Designing a minibinder against a polymerase beta nucleotidyltransferase domain

An exposed patch of hydrophobic side chains bordered by charges poses a double problem: a binder must cover the nonpolar surface closely without leaving polar groups buried and unpaired. Such a patch, formed by a helix and the loop before it, was the site here. The target was a polymerase beta nucleotidyltransferase domain-containing protein from Bacteroidota, and the binder was a helical miniprotein of 72 residues. All structures were computed, and every statement about binding was inferred from them rather than measured.

Target sequence: MQNEINNKIIDYLIQYNPTRIGLFGSYARNEDKPGSDIDILVDFSDKITLFDLGGIKYDLSEILKRPVDIVSERGLNTRLRDSILKDLKVIF

Starting binder sequence: NEEEKLNSNYGVEKFPSDDEFVKVFIRFARRRIEEGFGKSREEIVKRIYYTISLFPPRIRRKLIREFEKLLQ

This is the structural model for those sequences.
Amino acid sequence: MQNEINNKIIDYLIQYNPTRIGLFGSYARNEDKPGSDIDILVDFSDKITLFDLGGIKYDLSEILKRPVDIVSERGLNTRLRDSILKDLKVIF
Amino acid sequence: NEEEKLNSNYGVEKFPSDDEFVKVFIRFARRRIEEGFGKSREEIVKRIYYTISLFPPRIRRKLIREFEKLLQ
């Protein structure tokens, strides 16, 4: 089940040439409740637009049939990045 | 330029005010609807709402208000 979700995330995001994809938050810790967000961190190798990021959130939410939160790794401030990376479950 | 500021990961802070950020956002949202490129207007609008949802409530509320005026 979680491998299937991870594969769908990877298969979709490949088109954006990511250097890393990871999960964090309650889903990554297997503590999520039904309908809670899947929190995804992505390191994009190329510039993406704000509207690209919104479209990614839309597309993945449709593919996974769950809300998705997506965060660009390169845009995080240092403190937030360290917190997320500490518990990150790297899937790509 | 304004497009680069808009697309930065913390773009709201790159503008002199929230209202200036919102004005630029709506201009680019209008352009996206007009360009279309094989997507229905309904799908483009949904994608823009998902983009708006990336922002904290303070900005999100202003964006929604102005975006809905655009859709009139």

In the starting model, the binder's second and third helices gathered around target Leu50 and Phe51. The third also ran past target Lys57, Tyr58 and Asp59, while the loop after the first helix reached target Thr49 and Gly75. Each step mutated the best design so far and was judged against it.

Step 1. There was reason to expect that R32I made binding much weaker. In the binder's second helix, Arg32 had lain against target Phe51 and formed a salt bridge with Asp52. Isoleucine, shorter, branched and uncharged, probably suited this boundary between ring and acid poorly. No reliable complex emerged, and the starting design was kept.

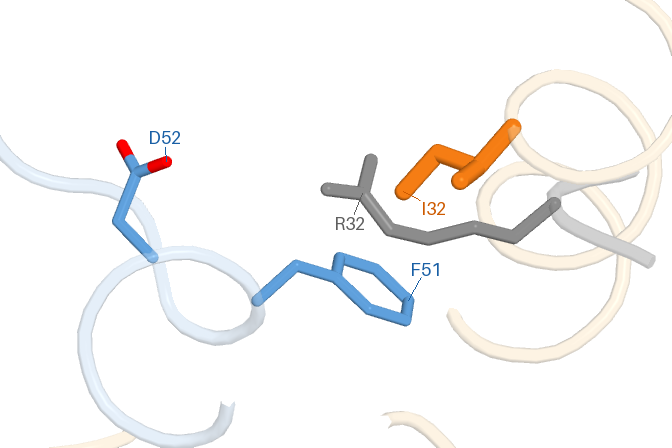
R32I beside target Phe51 and Asp52, with the old side chain gray, the new one orange and target residues blue. Throughout, dashed lines are the polar contacts of just the one model drawn; the description keeps to bonds found in a majority of the models.

Step 2. As a result of S8V, predicted affinity was lost. Binder loop residue Ser8 had no steady partner, whereas valine nestled among target Phe44, Ile48, Thr49, Leu53 and Ser72 and made backbone hydrogen bonds. However, binder Leu6 gave up its packing against target Leu50, and Asn7 its hydrogen bond to that residue's backbone. These losses may have outweighed the gains, and the mutation was set aside.

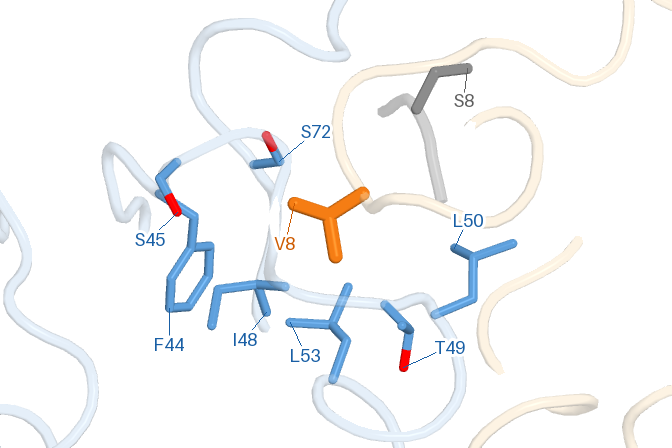
S8V near target Phe44, Ile48, Leu53 and Ser72, with the old binder laid onto the new pose.

Step 3. In the L6R/N7V variant, modelled recognition of the target was far poorer. Binder Leu6, in the first helix, had covered target Leu50, while Asn7 had touched Thr49 and bonded to the Leu50 backbone. The pair introduced a charge beside a hydrophobic group and removed a polar side chain. No dependable pose remained to separate these effects, and both mutations were dropped.

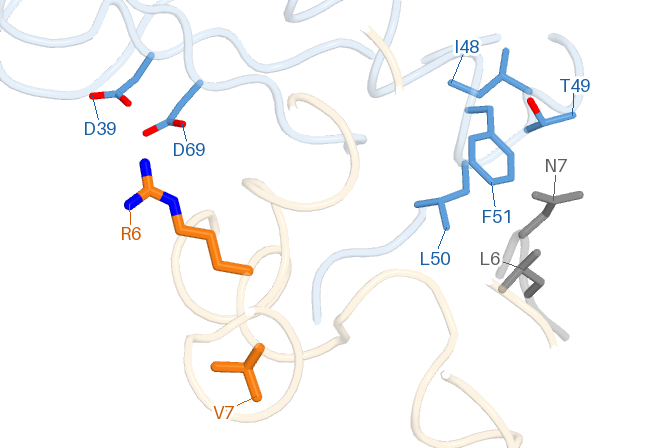
L6R/N7V near target Ile48, Thr49, Leu50 and Phe51, with the variant laid onto the earlier pose.

Step 4. R32N/Y50D was expected to weaken binding greatly. Asparagine shortened the binder side chain that had reached target Phe51 and Asp52, while aspartate replaced a third-helix ring that had rested against target Lys57 and Tyr58. Either could have contributed, since the variant could not be placed with confidence. Neither was retained.

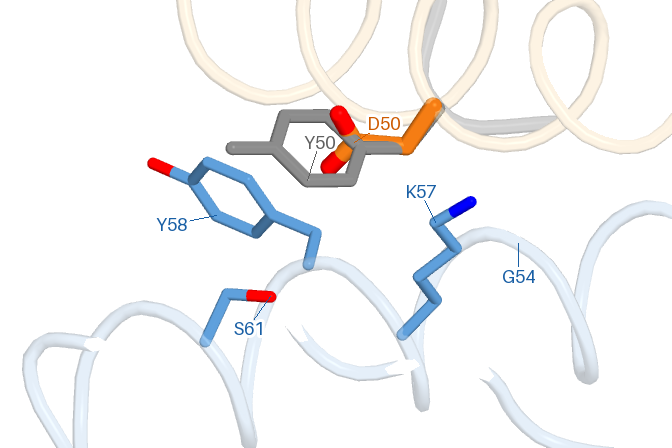
Y50D near target Gly54, Lys57, Tyr58 and Ser61, with the variant laid onto the earlier pose.

Step 5. With F55M, much of the predicted affinity was lost. Binder Phe55, in the loop after the third helix, had leaned on target Leu50. Methionine is also hydrophobic but more flexible, and may have offered too little support in this setting. The model gave no trustworthy arrangement, and phenylalanine stayed.

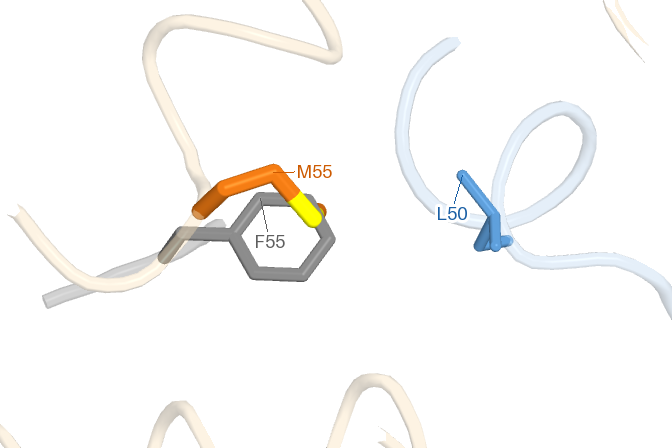
F55M next to target Leu50.

Step 6. In the K46F variant, computed recognition was far poorer. Lys46, in the binder's third helix, had lain along target Tyr58. Lysine can lay its methylene groups against a ring while keeping its charge in water, which a rigid phenyl group may have been unable to imitate. No convincing complex formed, and the mutation was discarded.

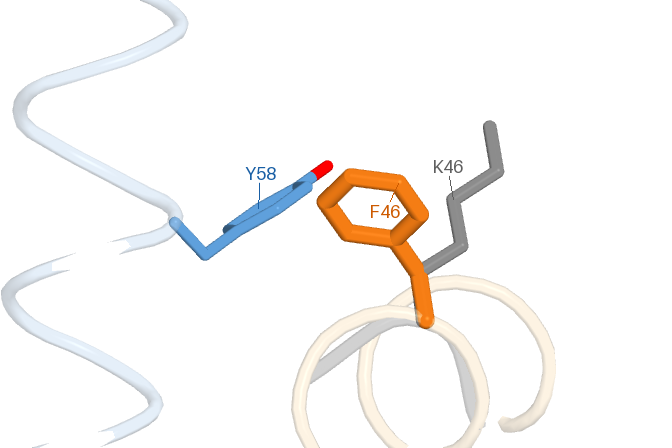
K46F beside target Tyr58, with the variant laid onto the earlier pose.

Step 7. There was reason to expect that Y50A made binding stronger. Binder Tyr50 had contacted target Lys57 and Tyr58, and alanine kept only Tyr58. Binder Leu54 now reached Lys57, although Ser53 lost its hydrogen bond to it. Removing the bulky ring plausibly let the two helices settle together more comfortably. This variant became the best design so far.

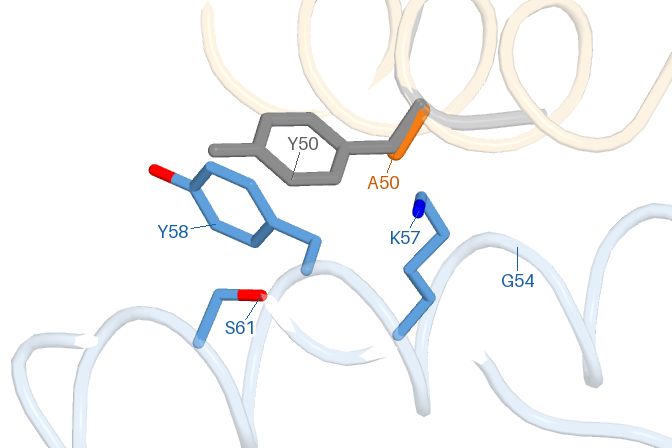
Y50A facing target Gly54, Lys57, Tyr58 and Ser61.

Step 8. As a result of F28W, predicted affinity fell sharply. The larger ring in the binder's second helix still met target Phe51, and binder Ala50 gained contact with target Gly54. Yet binder Leu6 and Phe25 parted from target Leu50, and Leu54 from Lys57. The indole apparently disturbed the surrounding fit, so Phe28 was kept.

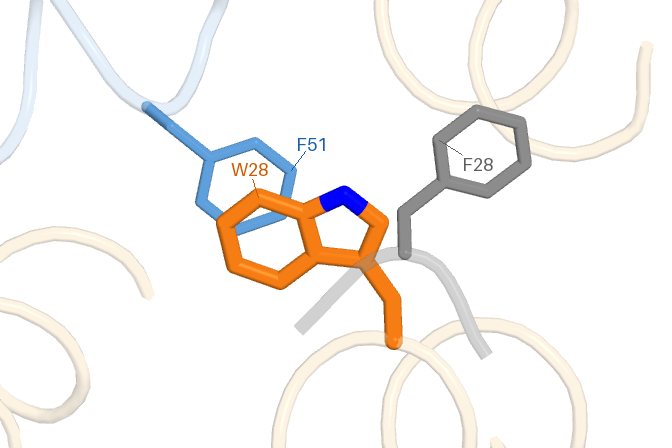
F28W against target Phe51.

Step 9. In the A29Y/K46V variant, modelled recognition was much poorer. Binder Ala29 had sat against target Phe51, where tyrosine might have lacked room, and valine shortened the side chain that had reached target Tyr58. Without a reliable pose, neither explanation could be singled out. Both mutations were abandoned.

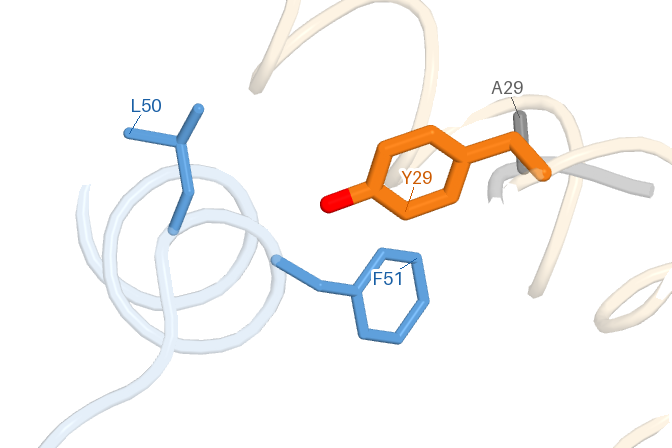
A29Y beside target Leu50 and Phe51.

Step 10. S8V/F55M was expected to strengthen binding. Where binder Ser8 had lacked a partner, Val8 touched target Ile48, Leu50, Leu53 and Ser72 and formed a backbone hydrogen bond with Ile48. Met55 preserved phenylalanine's contact with target Leu50. Binder Leu6 added a backbone bond to Leu50 and contact with Phe51, and Glu4 paired with target Lys47, while Asn7 and Asn9 lost their earlier contacts. Each mutation had scored worse alone in the starting design, so the benefit may have depended on their combination, on Ala50, or on both. The pair was carried forward.

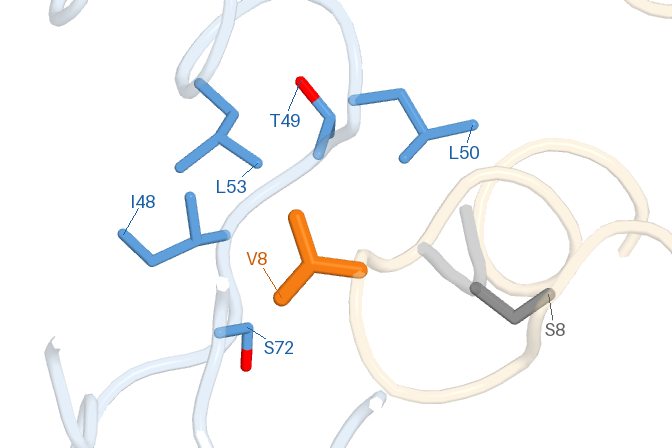
S8V among target Ile48, Thr49, Leu50, Leu53 and Ser72.

Step 11. With E43D, predicted affinity was neither gained nor lost. Glu43, in the binder's third helix, had touched target Tyr58 while lying near the like charge of Asp59. The shorter aspartate only grazed Tyr58, and the salt bridge from binder Glu4 to target Lys47 disappeared, as did contact between binder Arg47 and target Gly55. These contacts seemed to matter little, and the design was left unchanged.

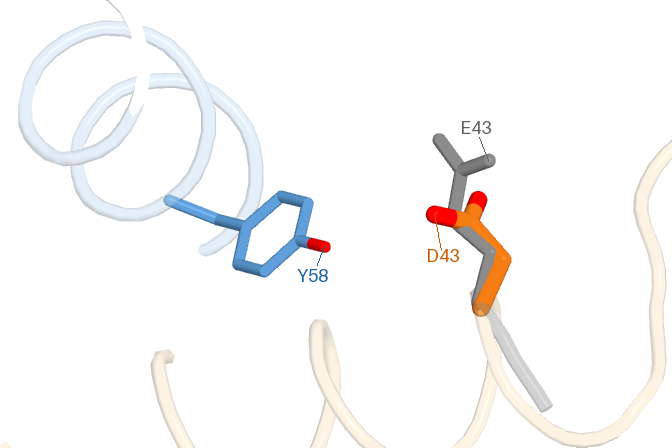
E43D near target Tyr58.

Step 12. In the R47N variant, computed recognition was far poorer. Binder Arg47 had stretched from the third helix across target Gly55 and Tyr58 to a salt bridge with Asp59. Asparagine kept only Gly55, and neighboring contacts with Tyr58 and Lys57 also lapsed. Both length and positive charge were probably useful here, and arginine was retained.

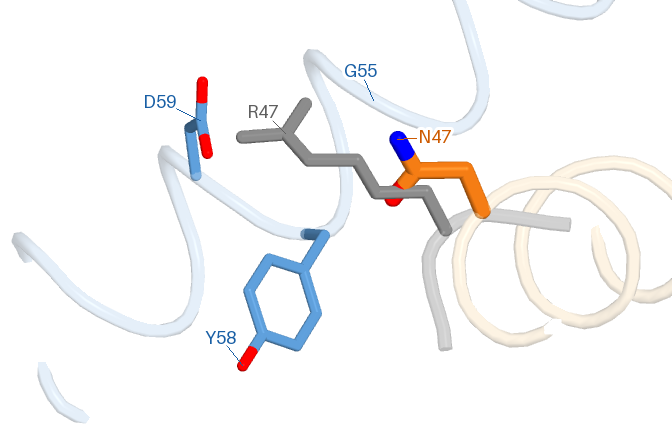
R47N facing target Gly55, Tyr58 and Asp59.

Step 13. There was reason to expect that R32A/L54V made binding weaker. Alanine lost Arg32's contacts with target Phe51 and Asp52. In the binder's third helix, valine still touched target Leu53 and Lys57 but fell short of Ile70, which leucine had reached. New contacts from the binder's first loop apparently did not compensate. The cost could not be assigned to either mutation, and neither was kept.

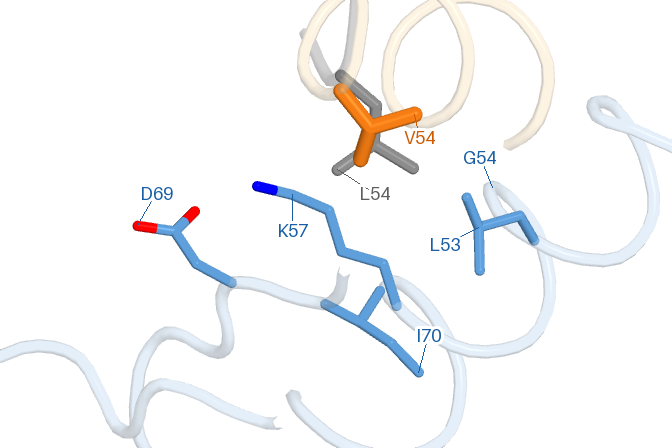
L54V near target Leu53, Lys57 and Ile70.

Step 14. As a result of R32E, a large amount of predicted affinity was lost. Glutamate still touched target Phe51 and gained a hydrogen bond to Thr49, but it put a negative charge near Asp52, arginine's former partner. The binder shifted, its Lys39 paired with Asp52, and its Leu6 left target Leu50 and Phe51. Repulsion plausibly contributed, although the uncharged isoleucine had also fared badly here. Arg32 stayed.

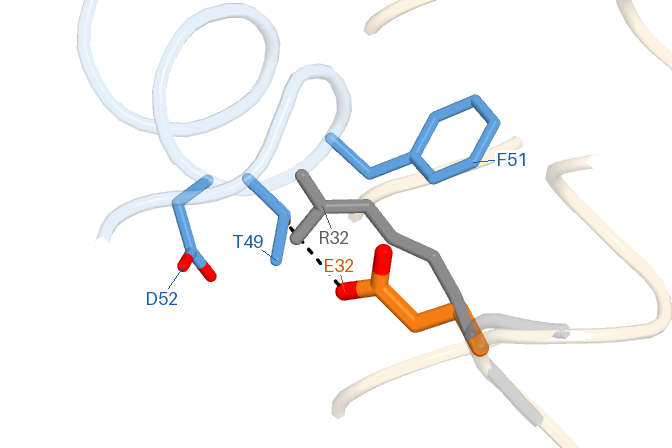
R32E near target Thr49, Phe51 and Asp52, with the old binder laid onto the new pose.

Step 15. In the F21Y variant, modelled recognition was much poorer. Phe21, in the binder's second helix, had rested against target Leu50, which tyrosine scarcely reached. Binder Ala50 also lost target Lys57, and Leu54 lost Ile70. The added hydroxyl may have been hard to accommodate in these nonpolar surroundings, and it was not adopted.

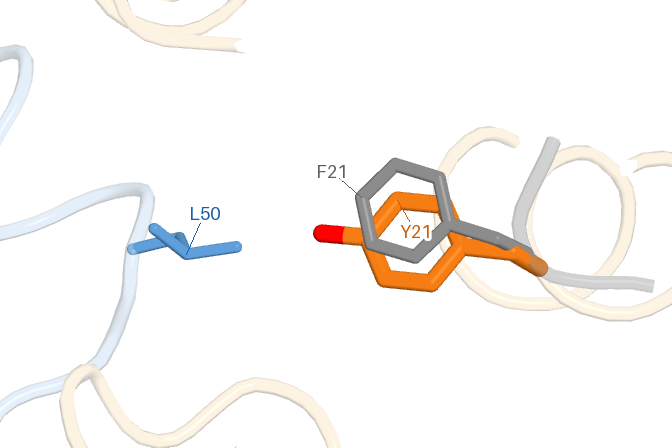
F21Y beside target Leu50.

Step 16. E4Q was expected to make binding neither stronger nor weaker. In the binder's first helix, glutamine replaced the salt bridge to target Lys47 with simple contact, while binder Glu3 and Val8 picked up target Thr49. An exposed ion pair competes with water, which may explain why this one was dispensable. The best design so far stood.

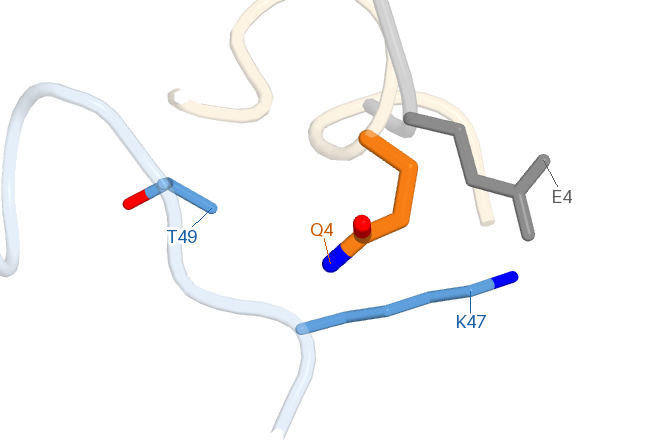
E4Q near target Lys47 and Thr49.

Step 17. With L6F, predicted affinity was lost. Binder residue 6 kept its backbone hydrogen bond to target Leu50, but its side chain now met Leu50 instead of Phe51, and the Glu4 salt bridge lapsed. These small changes did not clearly explain the decline. Leucine was retained.

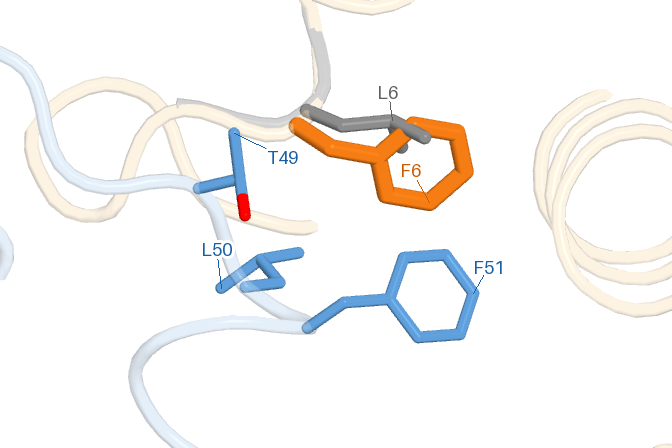
L6F beside target Thr49, Leu50 and Phe51.

Step 18. In the N7S variant, computed recognition was better. Binder Asn7 had only brushed target Lys47, Ile48 and Thr49, whereas serine hydrogen-bonded to the backbone of Asp46. Binder Val8 added target Phe44 and Thr49, and Asn9 bonded to the Phe44 backbone. The smaller residue seemingly let the two loops fit more closely, outweighing the loss of the Glu4 salt bridge and of Leu6's contact with target Phe51. The mutation was kept.

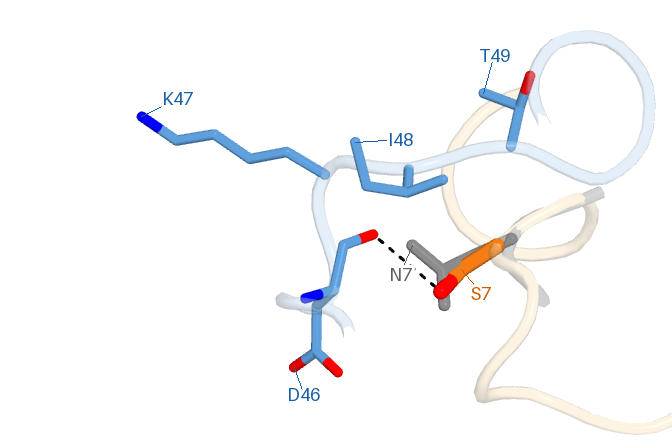
N7S alongside target Asp46, Lys47, Ile48 and Thr49.

The best design overall carried N7S/S8V/Y50A/F55M. It was predicted to bind far better than the starting design, with a confidently modelled interface.

Final binder sequence: NEEEKLSVNYGVEKFPSDDEFVKVFIRFARRRIEEGFGKSREEIVKRIYATISLMPPRIRRKLIREFEKLLQ

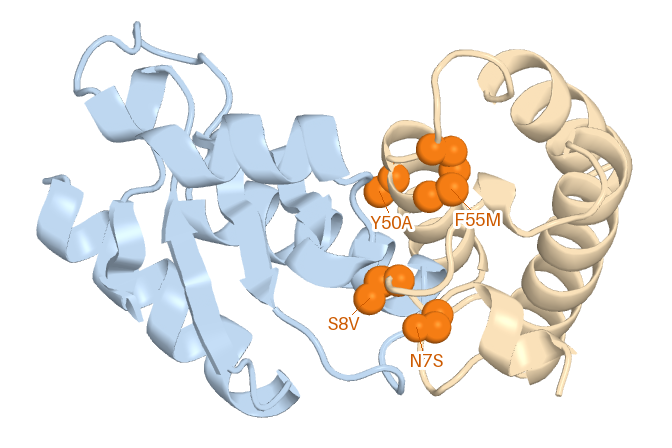
The whole final complex, with the target pale blue, the binder pale orange and side chains that differ from the start as orange spheres.

The predictions favored, first, a closely fitted hydrophobic cover for target Leu50 and Phe51, supplied by binder Phe21, Phe25, Phe28, Ala29, Ile48, Thr51 and Met55. Arginine was preferred at binder position 32 beside Phe51, although its salt bridge was absent from the final model. Along the target helix, they favored small Ala50 opposite Gly54, Leu54 reaching Leu53, Lys57 and Ile70, and long, basic Lys46 and Arg47 against Tyr58, with Arg47 pairing with Asp59.

At the target loop, the predictions favored backbone hydrogen bonds from binder Leu6 and Val8, polar Ser7 and Asn9, and a valine side chain tucked among target Phe44, Ile48 and Leu53. Val8 and Met55 were favored only together, in a design already carrying Ala50. The changes to avoid were larger rings at binder positions 21 and 28, phenylalanine at 6 or 46, isoleucine or glutamate at 32, and a short neutral residue at 47.